The surface this binder covers is a largely helical patch on 3-oxoadipate enol-lactonase from Alphaproteobacteria, where nonpolar side chains lie among charged ones. The binder is a nanobody of 122 residues, which reaches the patch with its three variable loops, CDR1, CDR2 and CDR3.

The target sequence is: MPIATASDGCPINYQVEGPASAPALMLCNSLGTNLHMWDEQATLWSQHFRLIRYDRRGHGQSGAPKGPYTMDMLGRDALAVADAAGARTFNWCGLSMGGMVGQWMGANARDRVQRLVLSNTHYYYDDKQPWNDRIKFARDNGLAKLSGPQMERWFTAAFRERSPQAVNKIVEMFVATKLDGFLGCCEAVRDMDFRASTPTITAPAMVIVGSKDPATLPEYGEAIHKMIKGSKITSFEAAHLSNVEQPKPYGEAVLNFLTEK

The starting nanobody is: QVQLAESGGGLVQAGGSLRLSCAASGRTSKIYDMGWFRQAPGKERDFVAGIIFVINRTYYADSVKGRFTITRDNYKNTLYLQMDSLKPEDTAVYYCKGDSVDPDSYRLYEVWGQGTLVTVSS

A model of the two together, with the target as the first chain:
Amino acid sequence: MPIATASDGCPINYQVEGPASAPALMLCNSLGTNLHMWDEQATLWSQHFRLIRYDRRGHGQSGAPKGPYTMDMLGRDALAVADAAGARTFNWCGLSMGGMVGQWMGANARDRVQRLVLSNTHYYYDDKQPWNDRIKFARDNGLAKLSGPQMERWFTAAFRERSPQAVNKIVEMFVATKLDGFLGCCEAVRDMDFRASTPTITAPAMVIVGSKDPATLPEYGEAIHKMIKGSKITSFEAAHLSNVEQPKPYGEAVLNFLTEK
Amino acid sequence: QVQLAESGGGLVQAGGSLRLSCAASGRTSKIYDMGWFRQAPGKERDFVAGIIFVINRTYYADSVKGRFTITRDNYKNTLYLQMDSLKPEDTAVYYCKGDSVDPDSYRLYEVWGQGTLVTVSS
Repeated sequence: MPIATASDGCPINYQVEGPASAPALMLCNSLGTNLHMWDEQATLWSQHFRLIRYDRRGHGQSGAPKGPYTMDMLGRDALAVADAAGARTFNWCGLSMGGMVGQWMGANARDRVQRLVLSNTHYYYDDKQPWNDRIKFARDNGLAKLSGPQMERWFTAAFRERSPQAVNKIVEMFVATKLDGFLGCCEAVRDMDFRASTPTITAPAMVIVGSKDPATLPEYGEAIHKMIKGSKITSFEAAHLSNVEQPKPYGEAVLNFLTEK
Repeated sequence: QVQLAESGGGLVQAGGSLRLSCAASGRTSKIYDMGWFRQAPGKERDFVAGIIFVINRTYYADSVKGRFTITRDNYKNTLYLQMDSLKPEDTAVYYCKGDSVDPDSYRLYEVWGQGTLVTVSS
């Protein structure tokens, strides 16, 4: 697996698949997952794109320096991956934290970003206390103890019952996340404020919400849709990891948006 | 709103076995992991064994690995601790613990049972 080097020397694990001459598509994960979060879409999307997936710092096979992290740092990591992969321009699909990095990309790297998919995400947390509580819980108890409540927020009860193997795959990614990286990312999410910058995004954008998502409410996506003039919004009957819970409709909707004229 | 009740403690000779039970009642759907702790006289409460439900993973203190086995029966909402090859240093009050987490605030609520005494005679 190739390695991109972040500006602070952090090694970032990534992979590239699909036709070398196809338009690039960068995928950016939810907090607490690795690049295999997108496996259910990879076969379809790699038929149409040069598909670039990476492990965020603190995750998967990437380095895990101590935090705090910032969205600026995480956005620059993604640009380092794009550069290492030879993608001067790219489309973006990000879920949750990946949608937050996507908003940073759309506002701060306009000349690099073609089309944006911003999935199951938010732009600003007015009340910091829930994030401070999550940070304290993870620090005091470890990620394994957080995994149960996390899966209840990430998947509907029906999905957890009918597809336990799919849930377990995500659980394994989550508990394998390095604690310092998880905490640093939590700090980046807690402290982000895109209220001024997200309305400046001019790239064509599609917002995705999960109608049953308790982690990033559908109303958060509706607000982002209103902030980004000309954007589209799509909903799936799913919780937070909508791409895992509704893999085919999600994959097709993103493909259609990214290939439309 | 969750209650835990331990049973199965008693007096046993060194080398013997005991099986502890912890029955959970009430709103058990919000319990994400459970475990066993023990407190010897004059000492702090020490971790013995735990299980995290969603990953079905068990954990053991080094002092009990290979001798103790934690299991769960979801239908009875009961946690078990099979204790084999018991030693006098295993003598303690054994407590069952459940961790309930508010998924909206991430506040931890610990639920403890009343404890059951295990005495291992030499």

Residues are numbered sequentially along each chain, not by an antibody scheme. All structures and effects described here come from computation, and none from experiment. Each round makes one or more replacements in the nanobody and compares the result with the current lead, initially the starting design.

Round one makes Arg57Tyr in CDR2, which scores below the starting design. The arginine only grazes the target's Val175, yet with tyrosine the nanobody cannot be placed reliably. So faint a contact does not explain the loss.

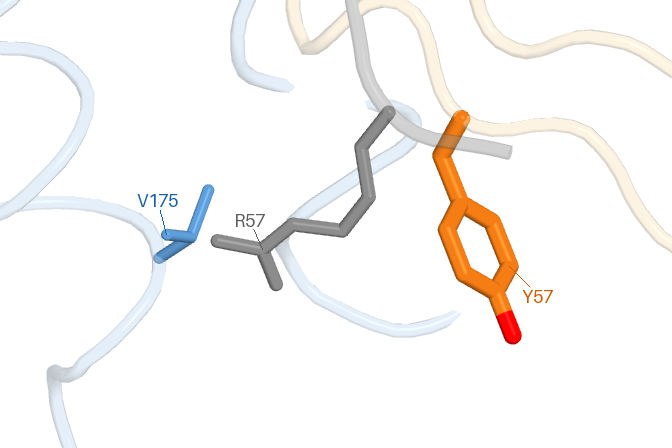
Arg57Tyr beside the target's Val175, with the old side chain in gray, the new one in orange and target residues in blue. Only one of the repeated predictions is pictured each time, with dashes for its possible hydrogen bonds; the discussion ignores those that don't recur across predictions.

In round two, Tyr106Gly in CDR3 is predicted to bind more weakly. The tyrosine lies against the target's Asp133, Arg134 and Leu146 and hydrogen bonds to Arg153, whereas the glycine variant has no dependable binding geometry. Removing the side chain probably leaves this surface uncovered and loosens the loop.

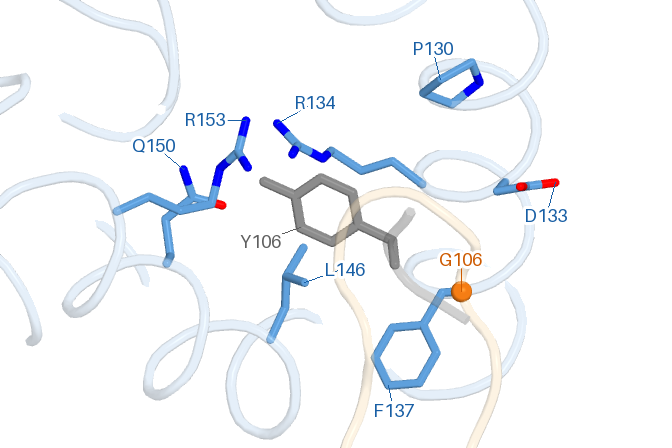
Tyr106Gly, with target residues including Asp133, Arg134, Leu146 and Arg153.

Tyr32Leu, in round three, underperforms in silico. This CDR1 tyrosine rests on the target's Gly148, Pro149 and Glu152 and hydrogen bonds to the glutamate. Leucine offers neither a flat ring nor a hydroxyl, which may be why the modelled arrangement becomes uncertain.

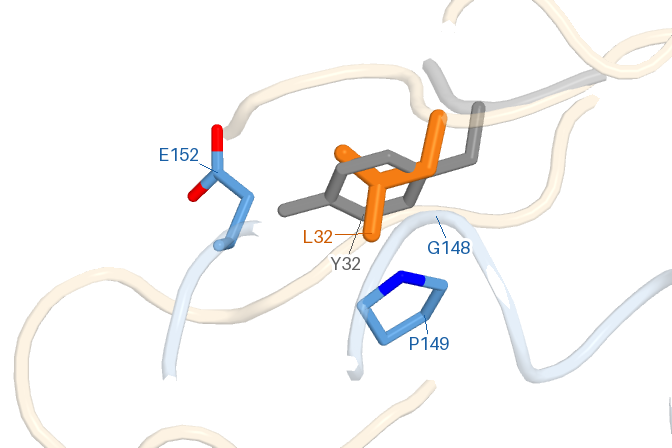
Tyr32Leu near the target's Gly148, Pro149 and Glu152.

Round four tests the next CDR1 position with Asp33Pro, a replacement predicted to destabilize the complex. The aspartate forms a salt bridge with the target's Lys145. Proline has no charge to offer and constrains the backbone, and no trustworthy pose emerges.

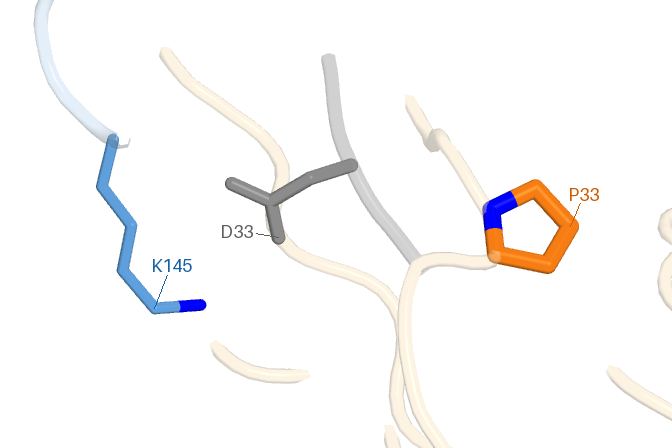
Asp33Pro near the target's Lys145, with the variant overlaid on the earlier design's pose.

Round five combines Asp33Glu + Arg57Pro and scores below the current lead. The placement is too uncertain to say whether the longer glutamate still pairs with the target's Lys145, or what proline does near Val175. Either replacement could be responsible.

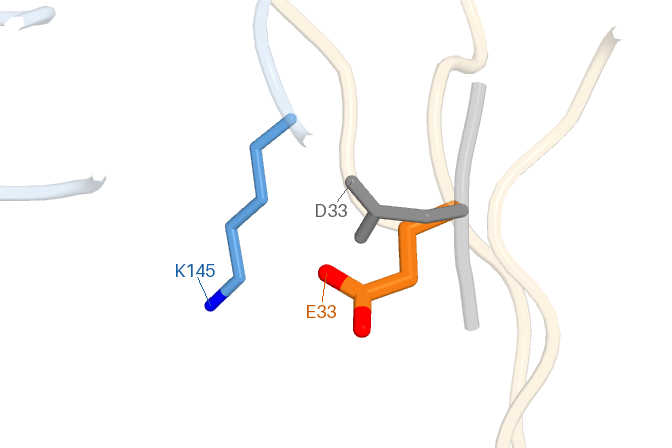
Asp33Glu and the target's Lys145.

With Ile52Val + Tyr106Phe, round six scores about level with the current lead, which stays in place. In CDR2, the shorter valine only brushes the target's Ala144 and Ser147, where isoleucine sat against Ala144. Phenylalanine loses the hydrogen bond to Arg153 but keeps the tyrosine's packing partners and adds Phe137. The hydroxyl may be dispensable, though opposing effects could also cancel.

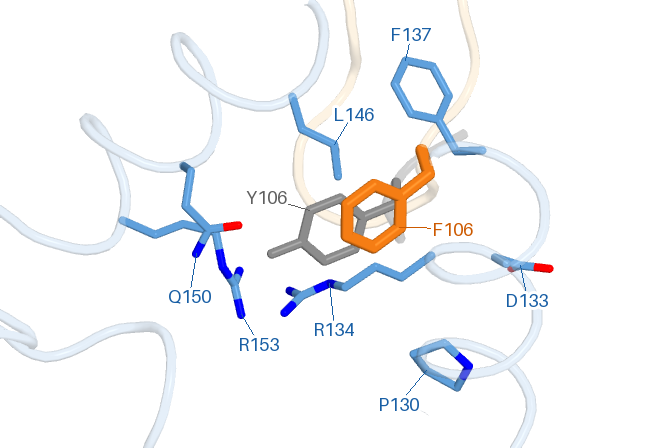
Tyr106Phe, with target residues including Asp133, Arg134, Phe137, Leu146 and Arg153.

Round seven brings Tyr32Met, and predicted binding is weaker. No reliable pose shows methionine taking over the tyrosine's contacts with the target's Gly148, Pro149 and Glu152. Taken with the leucine result, this suggests that greasy bulk is not enough and that the ring, the hydroxyl or both matter.

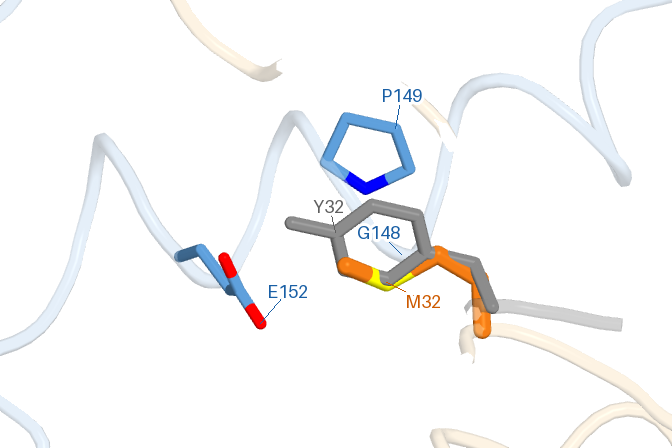
Tyr32Met near the target's Gly148, Pro149 and Glu152.

In round eight, Tyr106Ile outperforms the starting design in silico and becomes the current lead. Isoleucine gives up the target's Asp133 and the hydrogen bond to Arg153, and settles against Arg134, Phe137 and Leu146. Nearby, the nanobody's Pro103 gains contact with the target's Pro149. Read alongside glycine and phenylalanine, the result suggests that this site needs nonpolar packing more than a hydrogen bond, and that a compact branched side chain supplies it well.

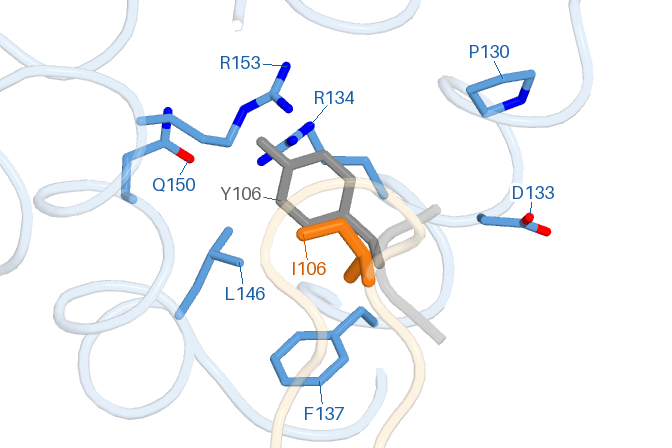
Tyr106Ile, with target residues including Arg134, Phe137, Leu146 and Arg153.

Round nine adds Val101Ile in CDR3, which is predicted to bind more tightly and is carried forward. Valine touches the target's Phe137 and Pro149, while isoleucine keeps only Pro149. The nanobody's Pro103 now packs against the target's Glu152, and its Tyr32 stops doing so. The larger side chain may reseat the loop, but these exchanges do not clearly account for the gain.

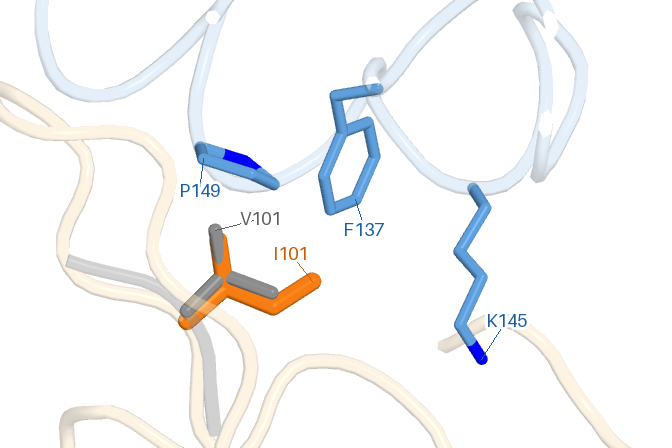
Val101Ile among the target's Phe137, Lys145 and Pro149.

Asp33Tyr, the replacement in round ten, scores below the current lead. Tyrosine lies against the target's Lys145 but cannot form the salt bridge. The nanobody's Tyr32, Ile52 and Ile101 gain contacts, while its Val54 and Ile55 leave the target's Val171 and its Leu108 leaves Lys145. Packing on the lysine seems a poor substitute for pairing with its charge, and every variant tried without Asp33 has fared worse.

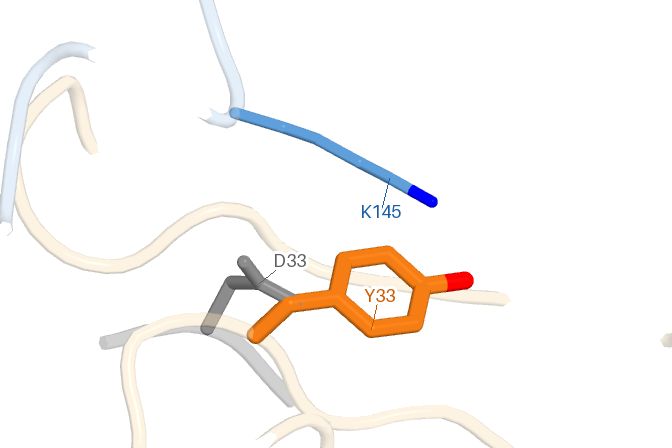
Asp33Tyr and the target's Lys145.

Round eleven makes Val54Leu in CDR2, is predicted to stabilize the complex, and supplies the new lead. Leucine meets the same target residues as valine, Ser147, Gly148 and Val171, and its greater reach plausibly fills the space between them better. The nanobody's Ile55 shifts from the target's Val171 to Ala144, Tyr32 regains its packing on Glu152, and Ile101 returns to Phe137, while Leu108 loses Lys145.

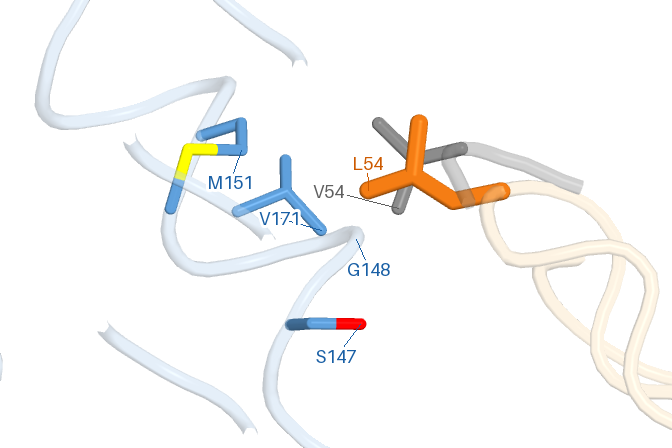
Val54Leu among the target's Ser147, Gly148, Met151 and Val171.

In round twelve, Ile55Val + Leu108Ile scores above the current lead, and both replacements are kept. Isoleucine 55 rested on the target's Ala144, whereas valine only skims Ala144, Ser147, Val171 and Val175. In CDR3, position 108 stays against the target's Phe137. The nanobody's Leu54 now reaches Met151 and its Arg57 meets Ala144, though Ile106 loses Leu146. A smaller residue at 55 may let its neighbors settle closer, but neither replacement is tested alone, so the credit belongs to the pair.

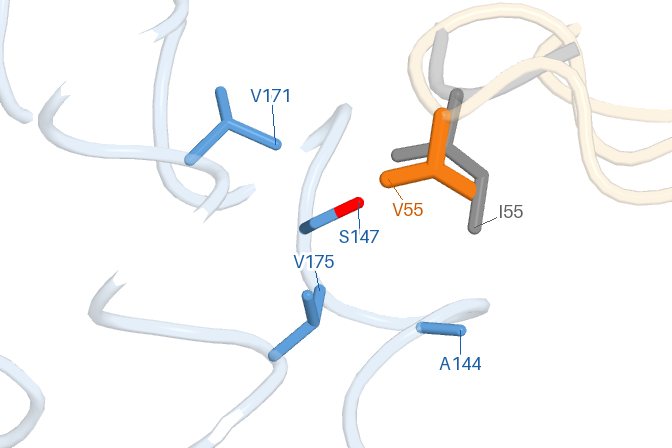
Ile55Val near the target's Ala144, Ser147, Val171 and Val175.

Round thirteen introduces Ile52Ser, which is predicted to bind far more weakly. In the current lead, isoleucine packs against the target's Ala144 and Lys145, and with serine the complex has no convincing geometry. Since valine was tolerated in round six, albeit with a second replacement, the likely need is for a nonpolar side chain that small, polar serine cannot provide.

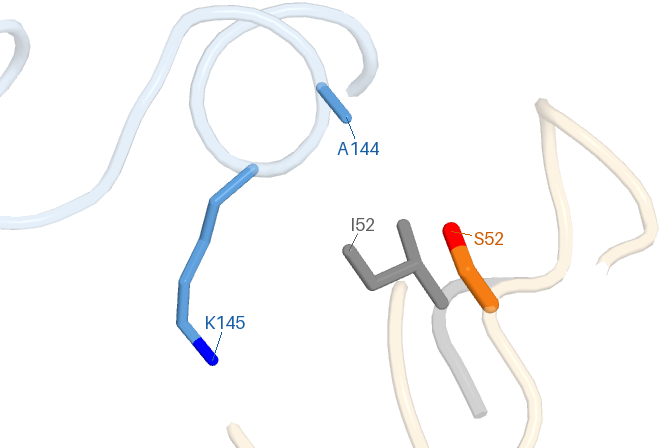
Ile52Ser beside the target's Ala144 and Lys145.

Round fourteen repeats Arg57Tyr on the current lead, and it underperforms in silico by a wide margin. Arginine now lies against the target's Ala144, whereas tyrosine makes no lasting contact, and new packing between the nanobody's Lys30 and the target's Glu152 does not compensate. The lost contact may contribute, but tyrosine also fared worse before that contact existed, so it is unlikely to be the whole explanation.

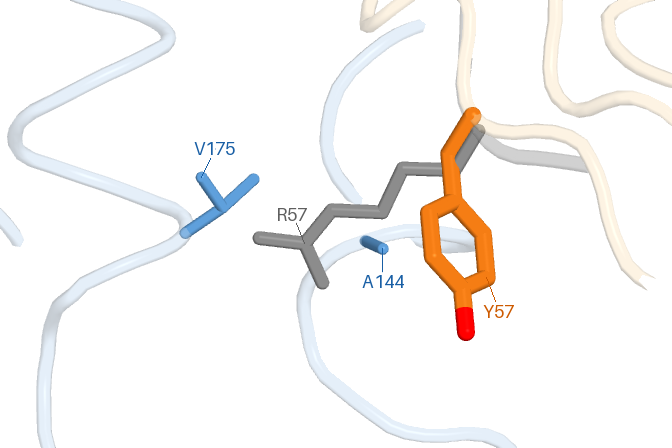
Arg57Tyr near the target's Ala144 and Val175.

Ser105Thr, in round fifteen, leaves predicted binding essentially unchanged and is not kept. Neither side chain at this CDR3 position stays in touch with the target, so the added methyl group has little to act on.

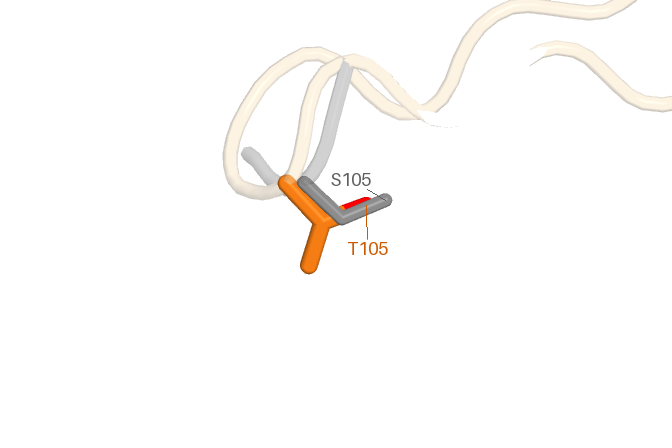
Ser105Thr, with no target residue close enough to be drawn.

The best design overall is the lead from round twelve, carrying Val54Leu + Ile55Val + Val101Ile + Tyr106Ile + Leu108Ile. It scores far above the starting design, and its interface is predicted with confidence.

Its sequence is: QVQLAESGGGLVQAGGSLRLSCAASGRTSKIYDMGWFRQAPGKERDFVAGIIFLVNRTYYADSVKGRFTITRDNYKNTLYLQMDSLKPEDTAVYYCKGDSIDPDSIRIYEVWGQGTLVTVSS

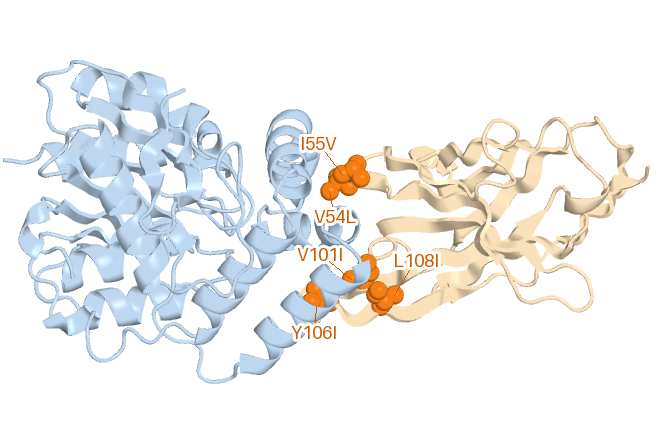
The whole final complex, with the target in pale blue, the binder in pale orange and the side chains that differ from the start as orange spheres.

For this target, the predictions favor keeping the polar contacts and refining the nonpolar packing around them. The nanobody's Asp33 and Asp99 pair with the target's Lys145, its Lys30 with Glu152, and its Asp104 with Arg153, although only Asp33 among these was varied. Position 32 is best served by tyrosine, lying over the target's Gly148 and Pro149 and hydrogen bonding to Glu152.

The favored packing is aliphatic. In CDR3, isoleucines at 101, 106 and 108 gather around the target's Phe137, with Pro103 against Pro149. In CDR2, Ile52 covers the target's Ala144 and Lys145, Leu54 reaches Ser147, Met151 and Val171, and Arg57 rests on Ala144. The predictions argue against giving up the charge at 33, putting leucine or methionine at 32, stripping the nonpolar bulk from 52 or 106, and placing tyrosine at 57.